# Design review: a minibinder for a glutamyl/glutaminyl-tRNA synthetase domain

The target is a glutamyl/glutaminyl-tRNA synthetase class Ib catalytic domain-containing protein from Bacillota.

Target sequence: MSFEKLAKLIYPNMDKNPKYYFEKYPKRNLPEGAKVTRYAPSPTGFQHIGSVFSAIIDERLANQSGGVFYIRVEDTDQKREIKGAVEDTIETMHKFGLNFHEGMVSRYESKGDYGPYRQSEREEIYKTFVYDLIKKGLAYPCFCTAQELGELRRKTE

Starting binder sequence: RRDRDEVAFEDPDGTVFVARLSEEVVRALAFLADADFVVLDPDGRPLPGADGRSSPLPIRVLRR

The two are predicted to dock like this:
Amino acid sequence: MSFEKLAKLIYPNMDKNPKYYFEKYPKRNLPEGAKVTRYAPSPTGFQHIGSVFSAIIDERLANQSGGVFYIRVEDTDQKREIKGAVEDTIETMHKFGLNFHEGMVSRYESKGDYGPYRQSEREEIYKTFVYDLIKKGLAYPCFCTAQELGELRRKTE
Amino acid sequence: RRDRDEVAFEDPDGTVFVARLSEEVVRALAFLADADFVVLDPDGRPLPGADGRSSPLPIRVLRR
Repeated sequence: MSFEKLAKLIYPNMDKNPKYYFEKYPKRNLPEGAKVTRYAPSPTGFQHIGSVFSAIIDERLANQSGGVFYIRVEDTDQKREIKGAVEDTIETMHKFGLNFHEGMVSRYESKGDYGPYRQSEREEIYKTFVYDLIKKGLAYPCFCTAQELGELRRKTE
Repeated sequence: RRDRDEVAFEDPDGTVFVARLSEEVVRALAFLADADFVVLDPDGRPLPGADGRSSPLPIRVLRR
């Protein structure tokens, strides 16, 4: 089976390519040396003081360099998502004086031109890039059992 | 997939993929995980933040 046929079997009906997304999300027009940093909380619990401290560092790096600090909610484990956690996270960051230039501003609303700012909503982008890698022979599916998948996850930690 | 030059990552549907590291793979995975807002060098590697305290930049990805 050719790599192209394999890619179409896995993700049929792909109508975009990586070029589309590189053009849709061009490099930002920022000063030389500007940093784009992010805070990527999971909506599955309370924010730890260490996470807030890391976010402060990232916010300062972006602001001191004339860049962008954004929030993107890592909500790919929707079984563990806690109602109100996104809102609580945003409120907590504001209480510590963190100002996002882009990202989620409430549970369902976001601000910025480089969205979506929920990881779960970026599926088409993900599939477009993976389809291209498979078509080129650079990636292949692993039909792992749940046990084998657990072992892979532990090894990559 | 257990080789030092391979990474595994998972799509939203739970399918696991394996890719051999190269600048093209790193660029694609970085773009997917975090890097559509991060500047890459010509080799496709994410540039580090100041003092190494910026957000993590993905080189190996296995989503949970």

All structures and binding outcomes here are computed predictions, and none has been measured experimentally.

## Trial 1: A35L

Ala35, in the binder's helix, has no consistent contact with the target. Changing it to leucine greatly improves predicted affinity, and this design becomes the template, the best so far and the basis for further edits.

Leu35 rests against target Tyr25 and makes a backbone hydrogen bond to target Arg122. The binder shifts, forming salt bridges from its Asp34 and Asp36 to target Lys27 and Arg38, respectively. Leucine probably fills space that alanine leaves empty, though the new pose may contribute too.

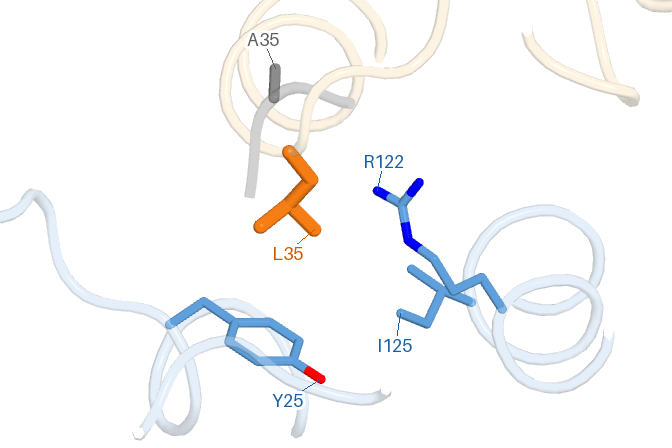
A35L, with the old side chain in gray, the new one in orange, and target Tyr25, Arg122 and Ile125 in blue. Throughout, dashed lines are the polar contacts of just the one model drawn; the discussion ignores those that don't recur across predictions.

## Trial 2: F9Y

Phe9, on the binder's first strand, lies against target Tyr126, Val130 and Leu133. For F9Y, the predicted outcome is a loss of affinity, so the template stands. Tyrosine keeps only the Val130 contact, and binder Glu10 loses its backbone hydrogen bond to target Tyr126. The added hydroxyl seems poorly suited to this largely nonpolar patch.

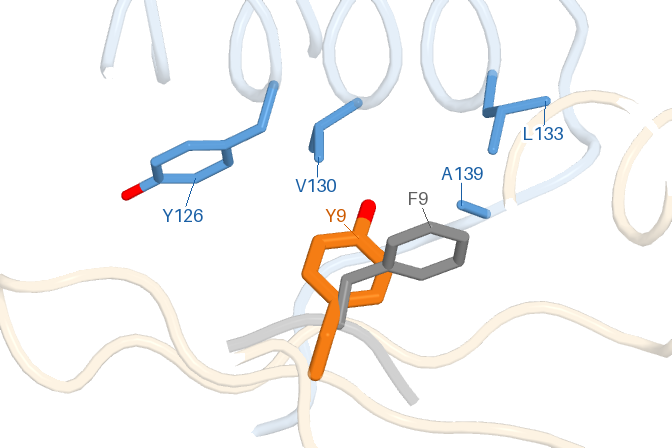
F9Y beside target Tyr126, Val130, Leu133 and Ala139.

## Trial 3: P12L

Pro12, in the loop between the binder's first two strands, touches target Glu123 and Lys127. With P12L introduced, modelled affinity rises, and the edit joins the template.

Leu12 contacts target Thr76 and Glu123 and forms a backbone hydrogen bond to the latter. Replacing proline frees a backbone NH, relaxes the loop and extends the side chain's reach, any of which could help.

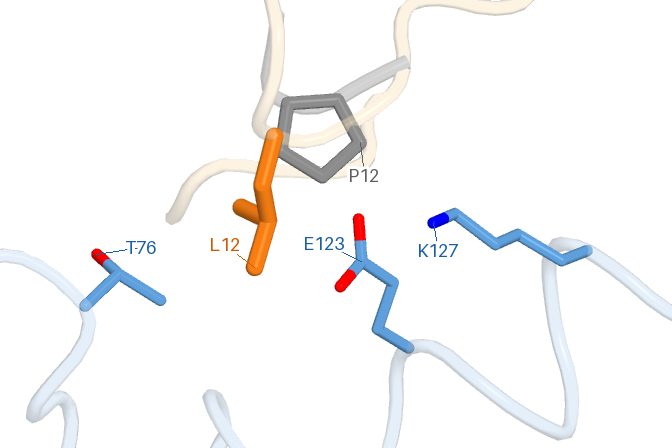
P12L with target Thr76, Glu123 and Lys127.

## Trial 4: E10M, F37Y and L57K

Binder Glu10, on the first strand, makes a backbone hydrogen bond to target Tyr126. In the binder's loops, Phe37 covers target Arg122, Ile125 and Tyr126, while Leu57 meets target Glu123 and Tyr126. Together, the edits weaken predicted affinity and are dropped.

Met10 and Tyr37 preserve the old contacts, and Tyr37 adds a hydrogen bond to the Arg122 backbone. Lys57 disengages, making lost leucine packing a plausible cause, although the edits are not separated.

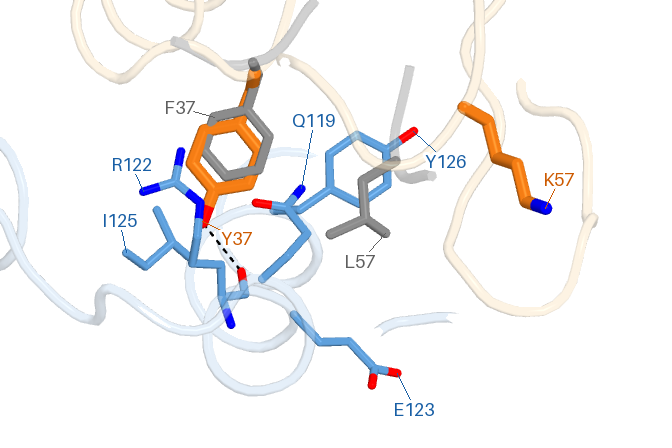
F37Y and L57K near target Gln119, Arg122, Glu123, Ile125 and Tyr126.

## Trial 5: F17M

Phe17, on the binder's second strand, sits among target Ile10, Tyr11, Val130, Ile134, Tyr140 and Pro141. The prediction for F17M is a loss of affinity, and phenylalanine stays. Methionine reaches all of these except Tyr140. A flexible chain probably fills this hydrophobic pocket less well than a rigid ring.

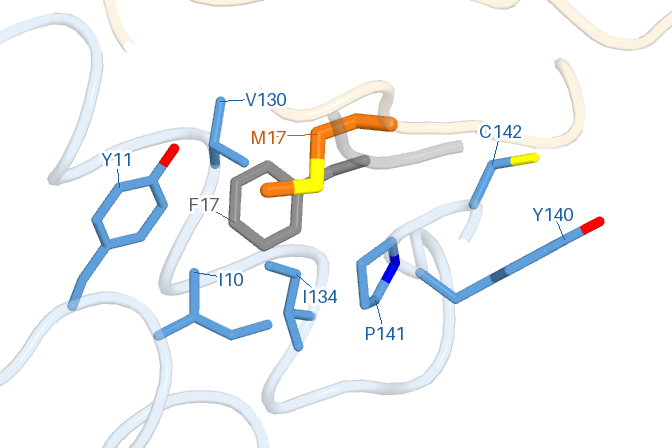
F17M among target Ile10, Tyr11, Val130, Ile134, Tyr140 and Pro141.

## Trial 6: L12I, V16G and R27E

Binder Leu12 touches target Thr76 and Glu123. Val16, on the binder's second strand, pairs its backbone with target Cys142 and also contacts Cys144, Thr145 and Ala146. Arg27, in the binder's helix, has no regular partner. With these edits, computed affinity falls sharply, and the template is unchanged.

Gly16 keeps the backbone pairing but loses all packing, while Ile12 lacks the backbone hydrogen bond to target Glu123. Glycine also tends to destabilize strands, so V16G is a likely but unproven cause.

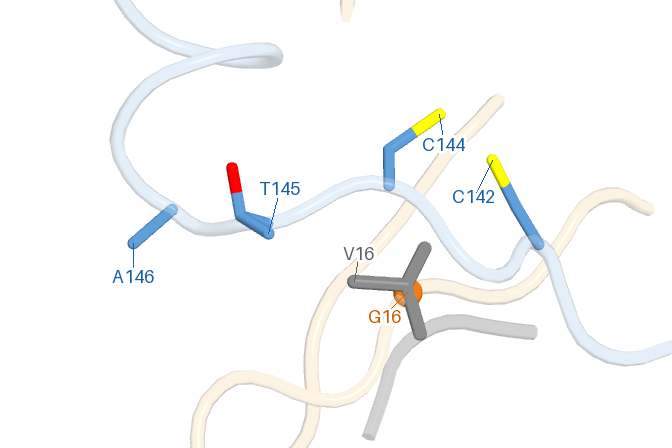
V16G beside target Cys142, Cys144, Thr145 and Ala146.

## Trial 7: L62I

Leu62, on the binder's third strand, leans on target Leu149. L62I greatly weakens predicted affinity and is not kept.

Ile62 still meets Leu149 and adds target Arg153, so the local contacts do not explain the drop. Elsewhere, binder Leu12 and Pro42 lose backbone hydrogen bonds to target Glu123 and Arg154, perhaps because branching nearer the backbone alters how the sheet sits.

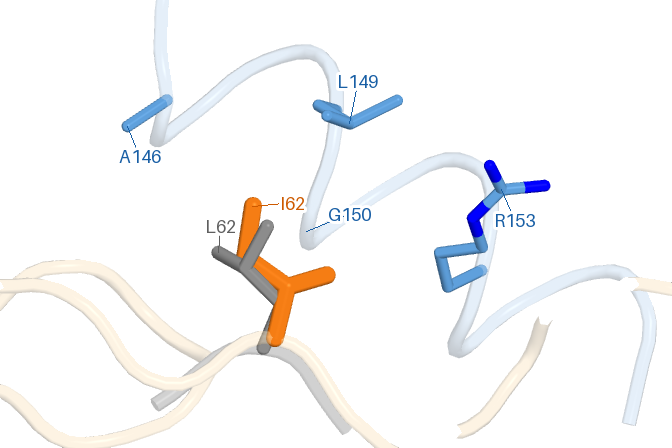
L62I with target Ala146, Leu149, Gly150 and Arg153.

## Trial 8: E10L, D34S and P42A

Binder Glu10 and loop residue Pro42 make backbone hydrogen bonds to target Tyr126 and Arg154, respectively. Asp34, in the binder's helix, forms a salt bridge with target Lys27. The predicted outcome is a large loss of affinity, and the edits are discarded. None of the new residues holds a lasting contact. The missing polar interactions probably matter, in unknown proportions.

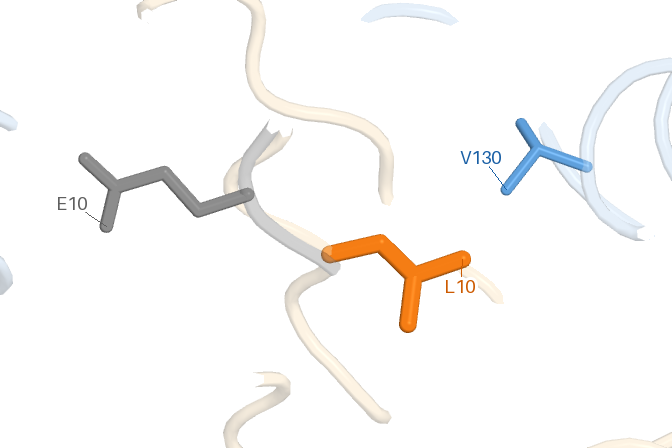
E10L near target Val130, with the old binder overlaid on the new pose.

## Trial 9: R20P, R27E and V38P

Arg20, on the binder's second strand, only grazes target Leu138. Binder Arg27 in the helix and Val38 in a loop have no stable contacts. With the three edits introduced, predicted affinity rises, and all enter the template.

Glu27 now lies against target Phe22, Pro20 brushes target Leu138 and Tyr140, and Pro38 stays off the interface. The prolines may stiffen a useful conformation, but the contacts explain little and no single edit can be credited. Binder Leu12 loses its hydrogen bond to target Glu123, so that bond appears dispensable.

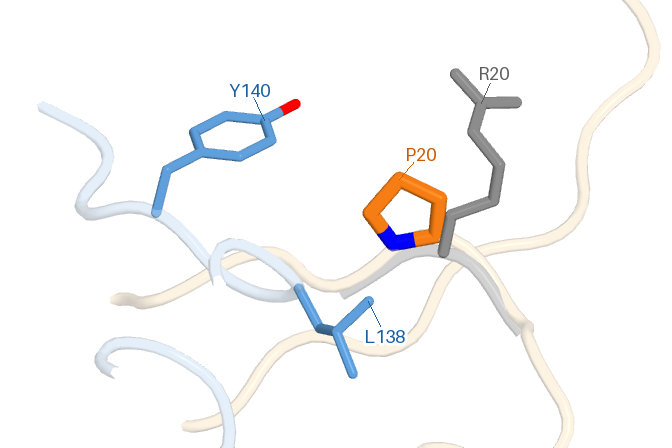
R20P beside target Leu138 and Tyr140.

## Trial 10: E6A, E10Q and L12D

On the binder's first strand, Glu6 forms a salt bridge with target Arg153, and Glu10 has its backbone bond to target Tyr126. Binder Leu12 contacts target Thr76 and Glu123. The combination weakens modelled affinity and is set aside.

Gln10 keeps the backbone bond, but Ala6 loses the salt bridge. Asp12 pairs with target Lys127 while sitting close to the negatively charged Glu123. That repulsion and the lost bridge may outweigh the new pair.

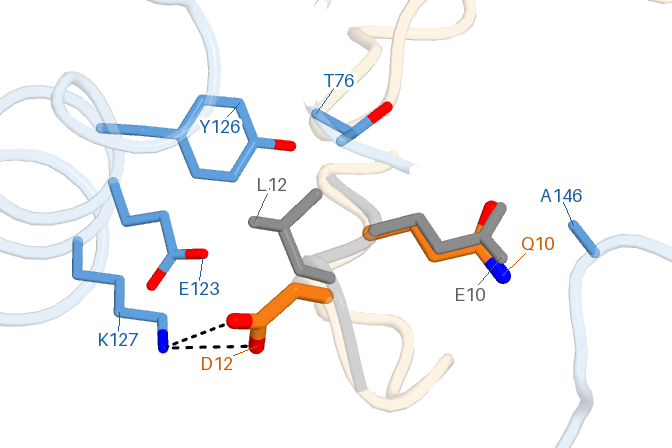
L12D and E10Q with target Thr76, Glu123, Tyr126, Lys127 and Ala146.

## Trial 11: A19S, D34A and R60N

Binder Ala19, on the second strand, touches target Ala139, and Arg60, on the third, touches target Ala146. Binder Asp34 pairs with target Lys27. The computed outcome is a large loss of affinity, leaving the template as it is.

The binder repositions. Ser19 adds a hydrogen bond to the backbone of target Leu138, Ala34 loses the salt bridge, and Asn60 only skims target Arg153. Both trials that remove Asp34 fare much worse, which suggests it matters, though neither isolates it.

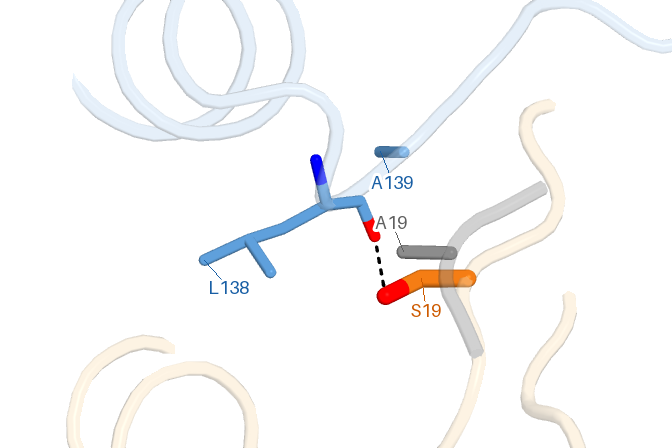
A19S beside target Leu138 and Ala139.

## Trial 12: F9Y

In the current template, binder Phe9 still contacts target Tyr126, Val130 and Leu133. With F9Y introduced here, predicted affinity falls steeply, and Phe9 is retained. Tyr9 keeps Tyr126 and Val130 but again loses Leu133, and binder Glu10 again loses its backbone bond. The repetition supports the idea that this site accommodates a hydroxyl poorly.

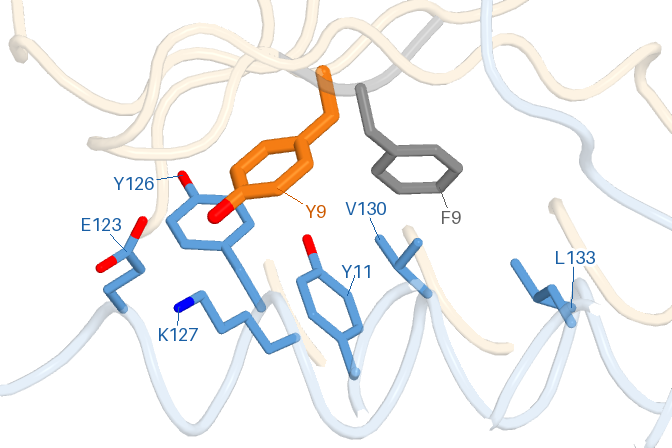
F9Y among target Tyr11, Glu123, Tyr126, Lys127, Val130 and Leu133.

## Trial 13: R2D

Arg2, in the binder's N-terminal loop, makes no persistent target contact. R2D leaves predicted affinity about as it is and is not adopted. Asp2 is equally unengaged, so the charge reversal is probably too far from the interface to matter.

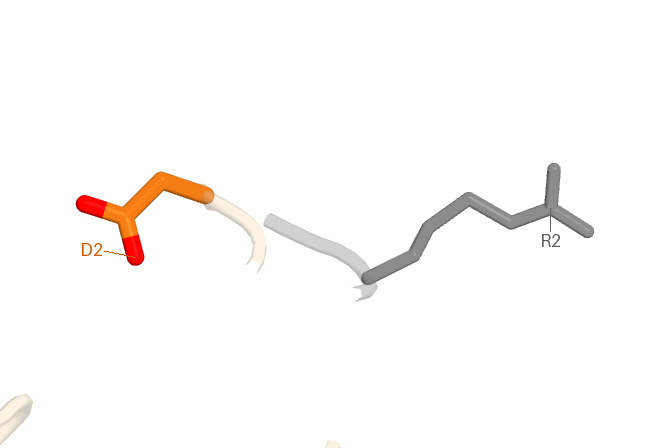
R2D, with the old binder overlaid on the new pose and no target residue near enough to draw.

## Trial 14: F37R

Phe37, in the loop after the binder's helix, rests on target Arg122, Ile125 and Tyr126. For F37R, the prediction is a large loss of affinity, and the template stands.

The pose changes, leaving Arg37 in only glancing contact with target Val36, Arg38 and Tyr70. Tyrosine preserves the original packing in trial 4, so an aromatic ring seems to fit here, whereas a positive charge may be repelled by target Arg122.

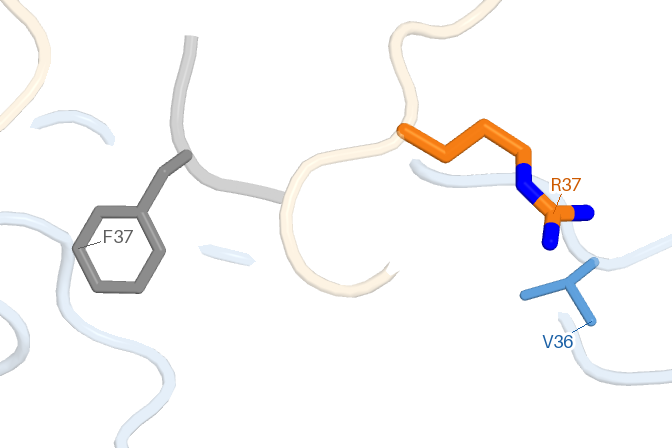
F37R near target Val36, with the old binder superimposed on the new pose.

## Trial 15: D51F

Asp51, in a binder loop, lightly brushes target Arg38. With D51F introduced, modelled affinity holds roughly steady, and the template keeps aspartate. Phe51 does settle against target Arg38 and Ala40, but extra packing at this apparently peripheral site seems to bring little net benefit.

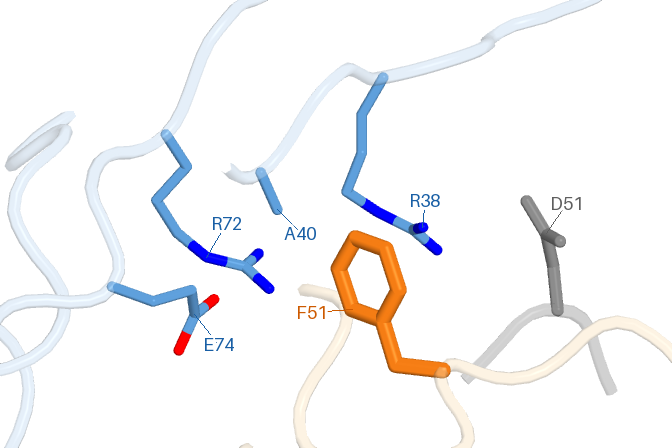
D51F with target Arg38, Ala40, Arg72 and Glu74, the old binder overlaid on the new pose.

## Trial 16: S22Q, L35F and R60I

Ser22, in the loop before the binder's helix, grazes target Leu138. Binder Leu35 engages target Tyr25 and Arg122, and binder Arg60 touches target Ala146. These edits greatly weaken predicted affinity and are dropped.

In the altered pose, Gln22 still grazes Leu138, Ile60 meets target Leu149, and Phe35 has no reliable contact. The ring may be too bulky for a space that suits leucine, although the other edits could share the blame.

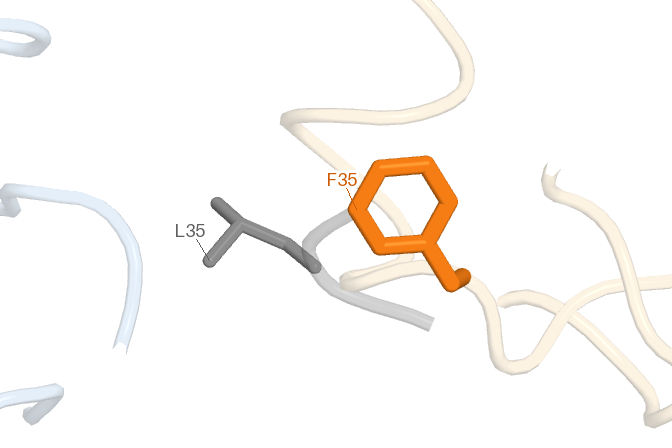
L35F, with the old binder laid over the new pose and no target residue within drawing range.

## Trial 17: F9R

This edit puts arginine in place of binder Phe9, which sits on target Tyr126, Val130 and Leu133. The predicted outcome is a large loss of affinity, and the edit is rejected.

The binder moves, and Arg9 leaves the patch to lie near the like charge of target Lys127. As with tyrosine, added polarity appears to disrupt a hydrophobic anchor.

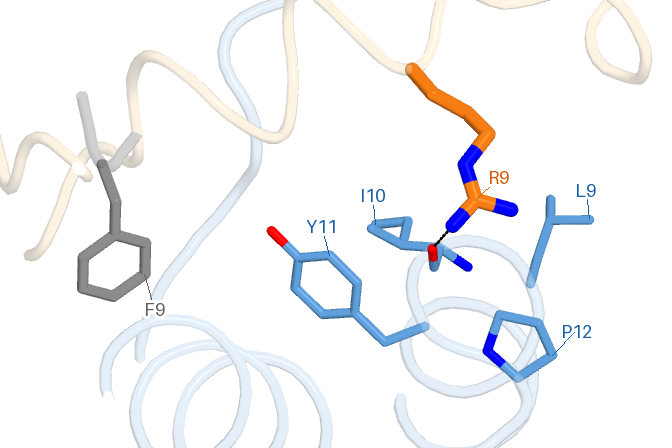
F9R near target Leu9, Ile10, Tyr11 and Pro12, with the old binder overlaid on the new pose.

## Trial 18: F17L, D36Y and S55H

Binder Phe17 fills the pocket around target Ile10, Ile134 and Tyr140. In the binder's loops, Asp36 forms salt bridges with target Arg38 and Arg72 and a hydrogen bond with Tyr70, while Ser55 skims target Glu74 and Gln119. With these edits, predicted affinity falls sharply, and none is kept.

The binder cannot be placed reliably, so its new contacts are unknown. Shrinking a hydrophobic anchor while removing a charged one is a plausible explanation.

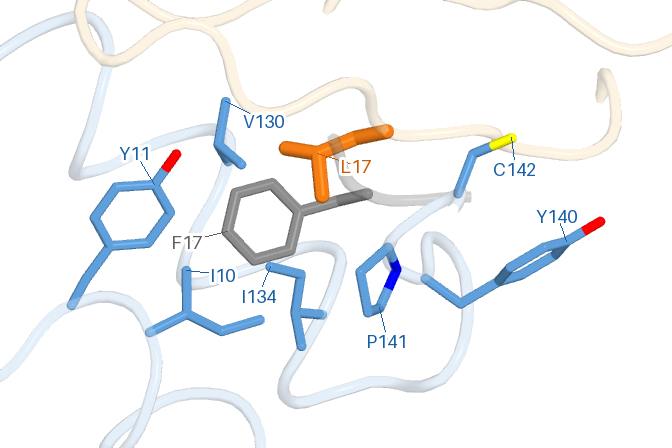
F17L with target Ile10, Tyr11, Val130, Ile134, Tyr140 and Pro141.

## The final design: P12L, R20P, R27E, A35L and V38P

The best design is the template from trial 9, which also carries the edits of trials 1 and 3. Its predicted affinity is far better than that of the starting binder, and its interface is modelled with confidence.

Final binder sequence: RRDRDEVAFEDLDGTVFVAPLSEEVVEALAFLADLDFPVLDPDGRPLPGADGRSSPLPIRVLRR

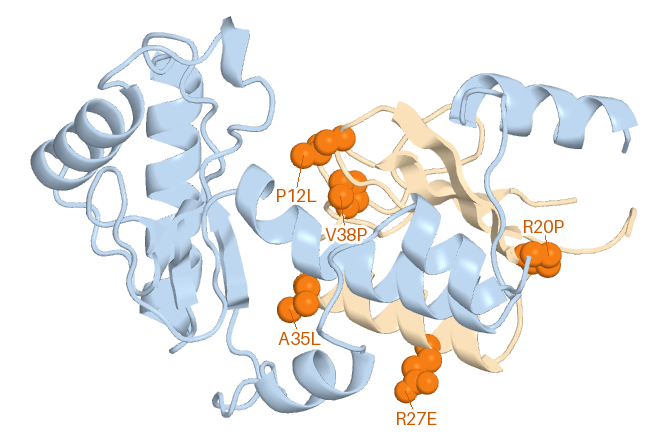
The final complex, with the target in pale blue, the binder in pale orange and side chains that differ from the start as orange spheres.

## What this target wants from a binder

The predictions favor hydrophobic anchors along the target surface from Arg122 to Ile134. Phenylalanine suits binder position 9 against target Tyr126, Val130 and Leu133, position 17 in the pocket by target Ile10 and Tyr140, and position 37 over target Ile125. Binder Phe31 also covers target Tyr21, Phe22, Tyr25 and Phe129, though no trial tests it. Leucine is favored at binder positions 12, 35 and 62, with the largest gain coming at 35, beside target Tyr25.

Around this core, the favored design pairs the backbones of its Val16 and Val18 with target Cys142 and Tyr140. Acidic side chains meet the target's basic ones: binder Glu6 with Arg153, Asp34 with Lys27, and Asp36 with Arg38 and Arg72. Support for these acids, and for nonpolar side chains at binder positions 16 and 57, comes only from combined edits.

The predictions argue against a hydroxyl or positive charge at binder position 9, methionine at 17, arginine at 37 and isoleucine at 62, and less certainly against glycine at 16 or a bulky ring at 35. Positions 2 and 51 tolerate the edits tried without benefiting. Overall, they favor closely fitting nonpolar anchors with the surrounding salt bridges intact.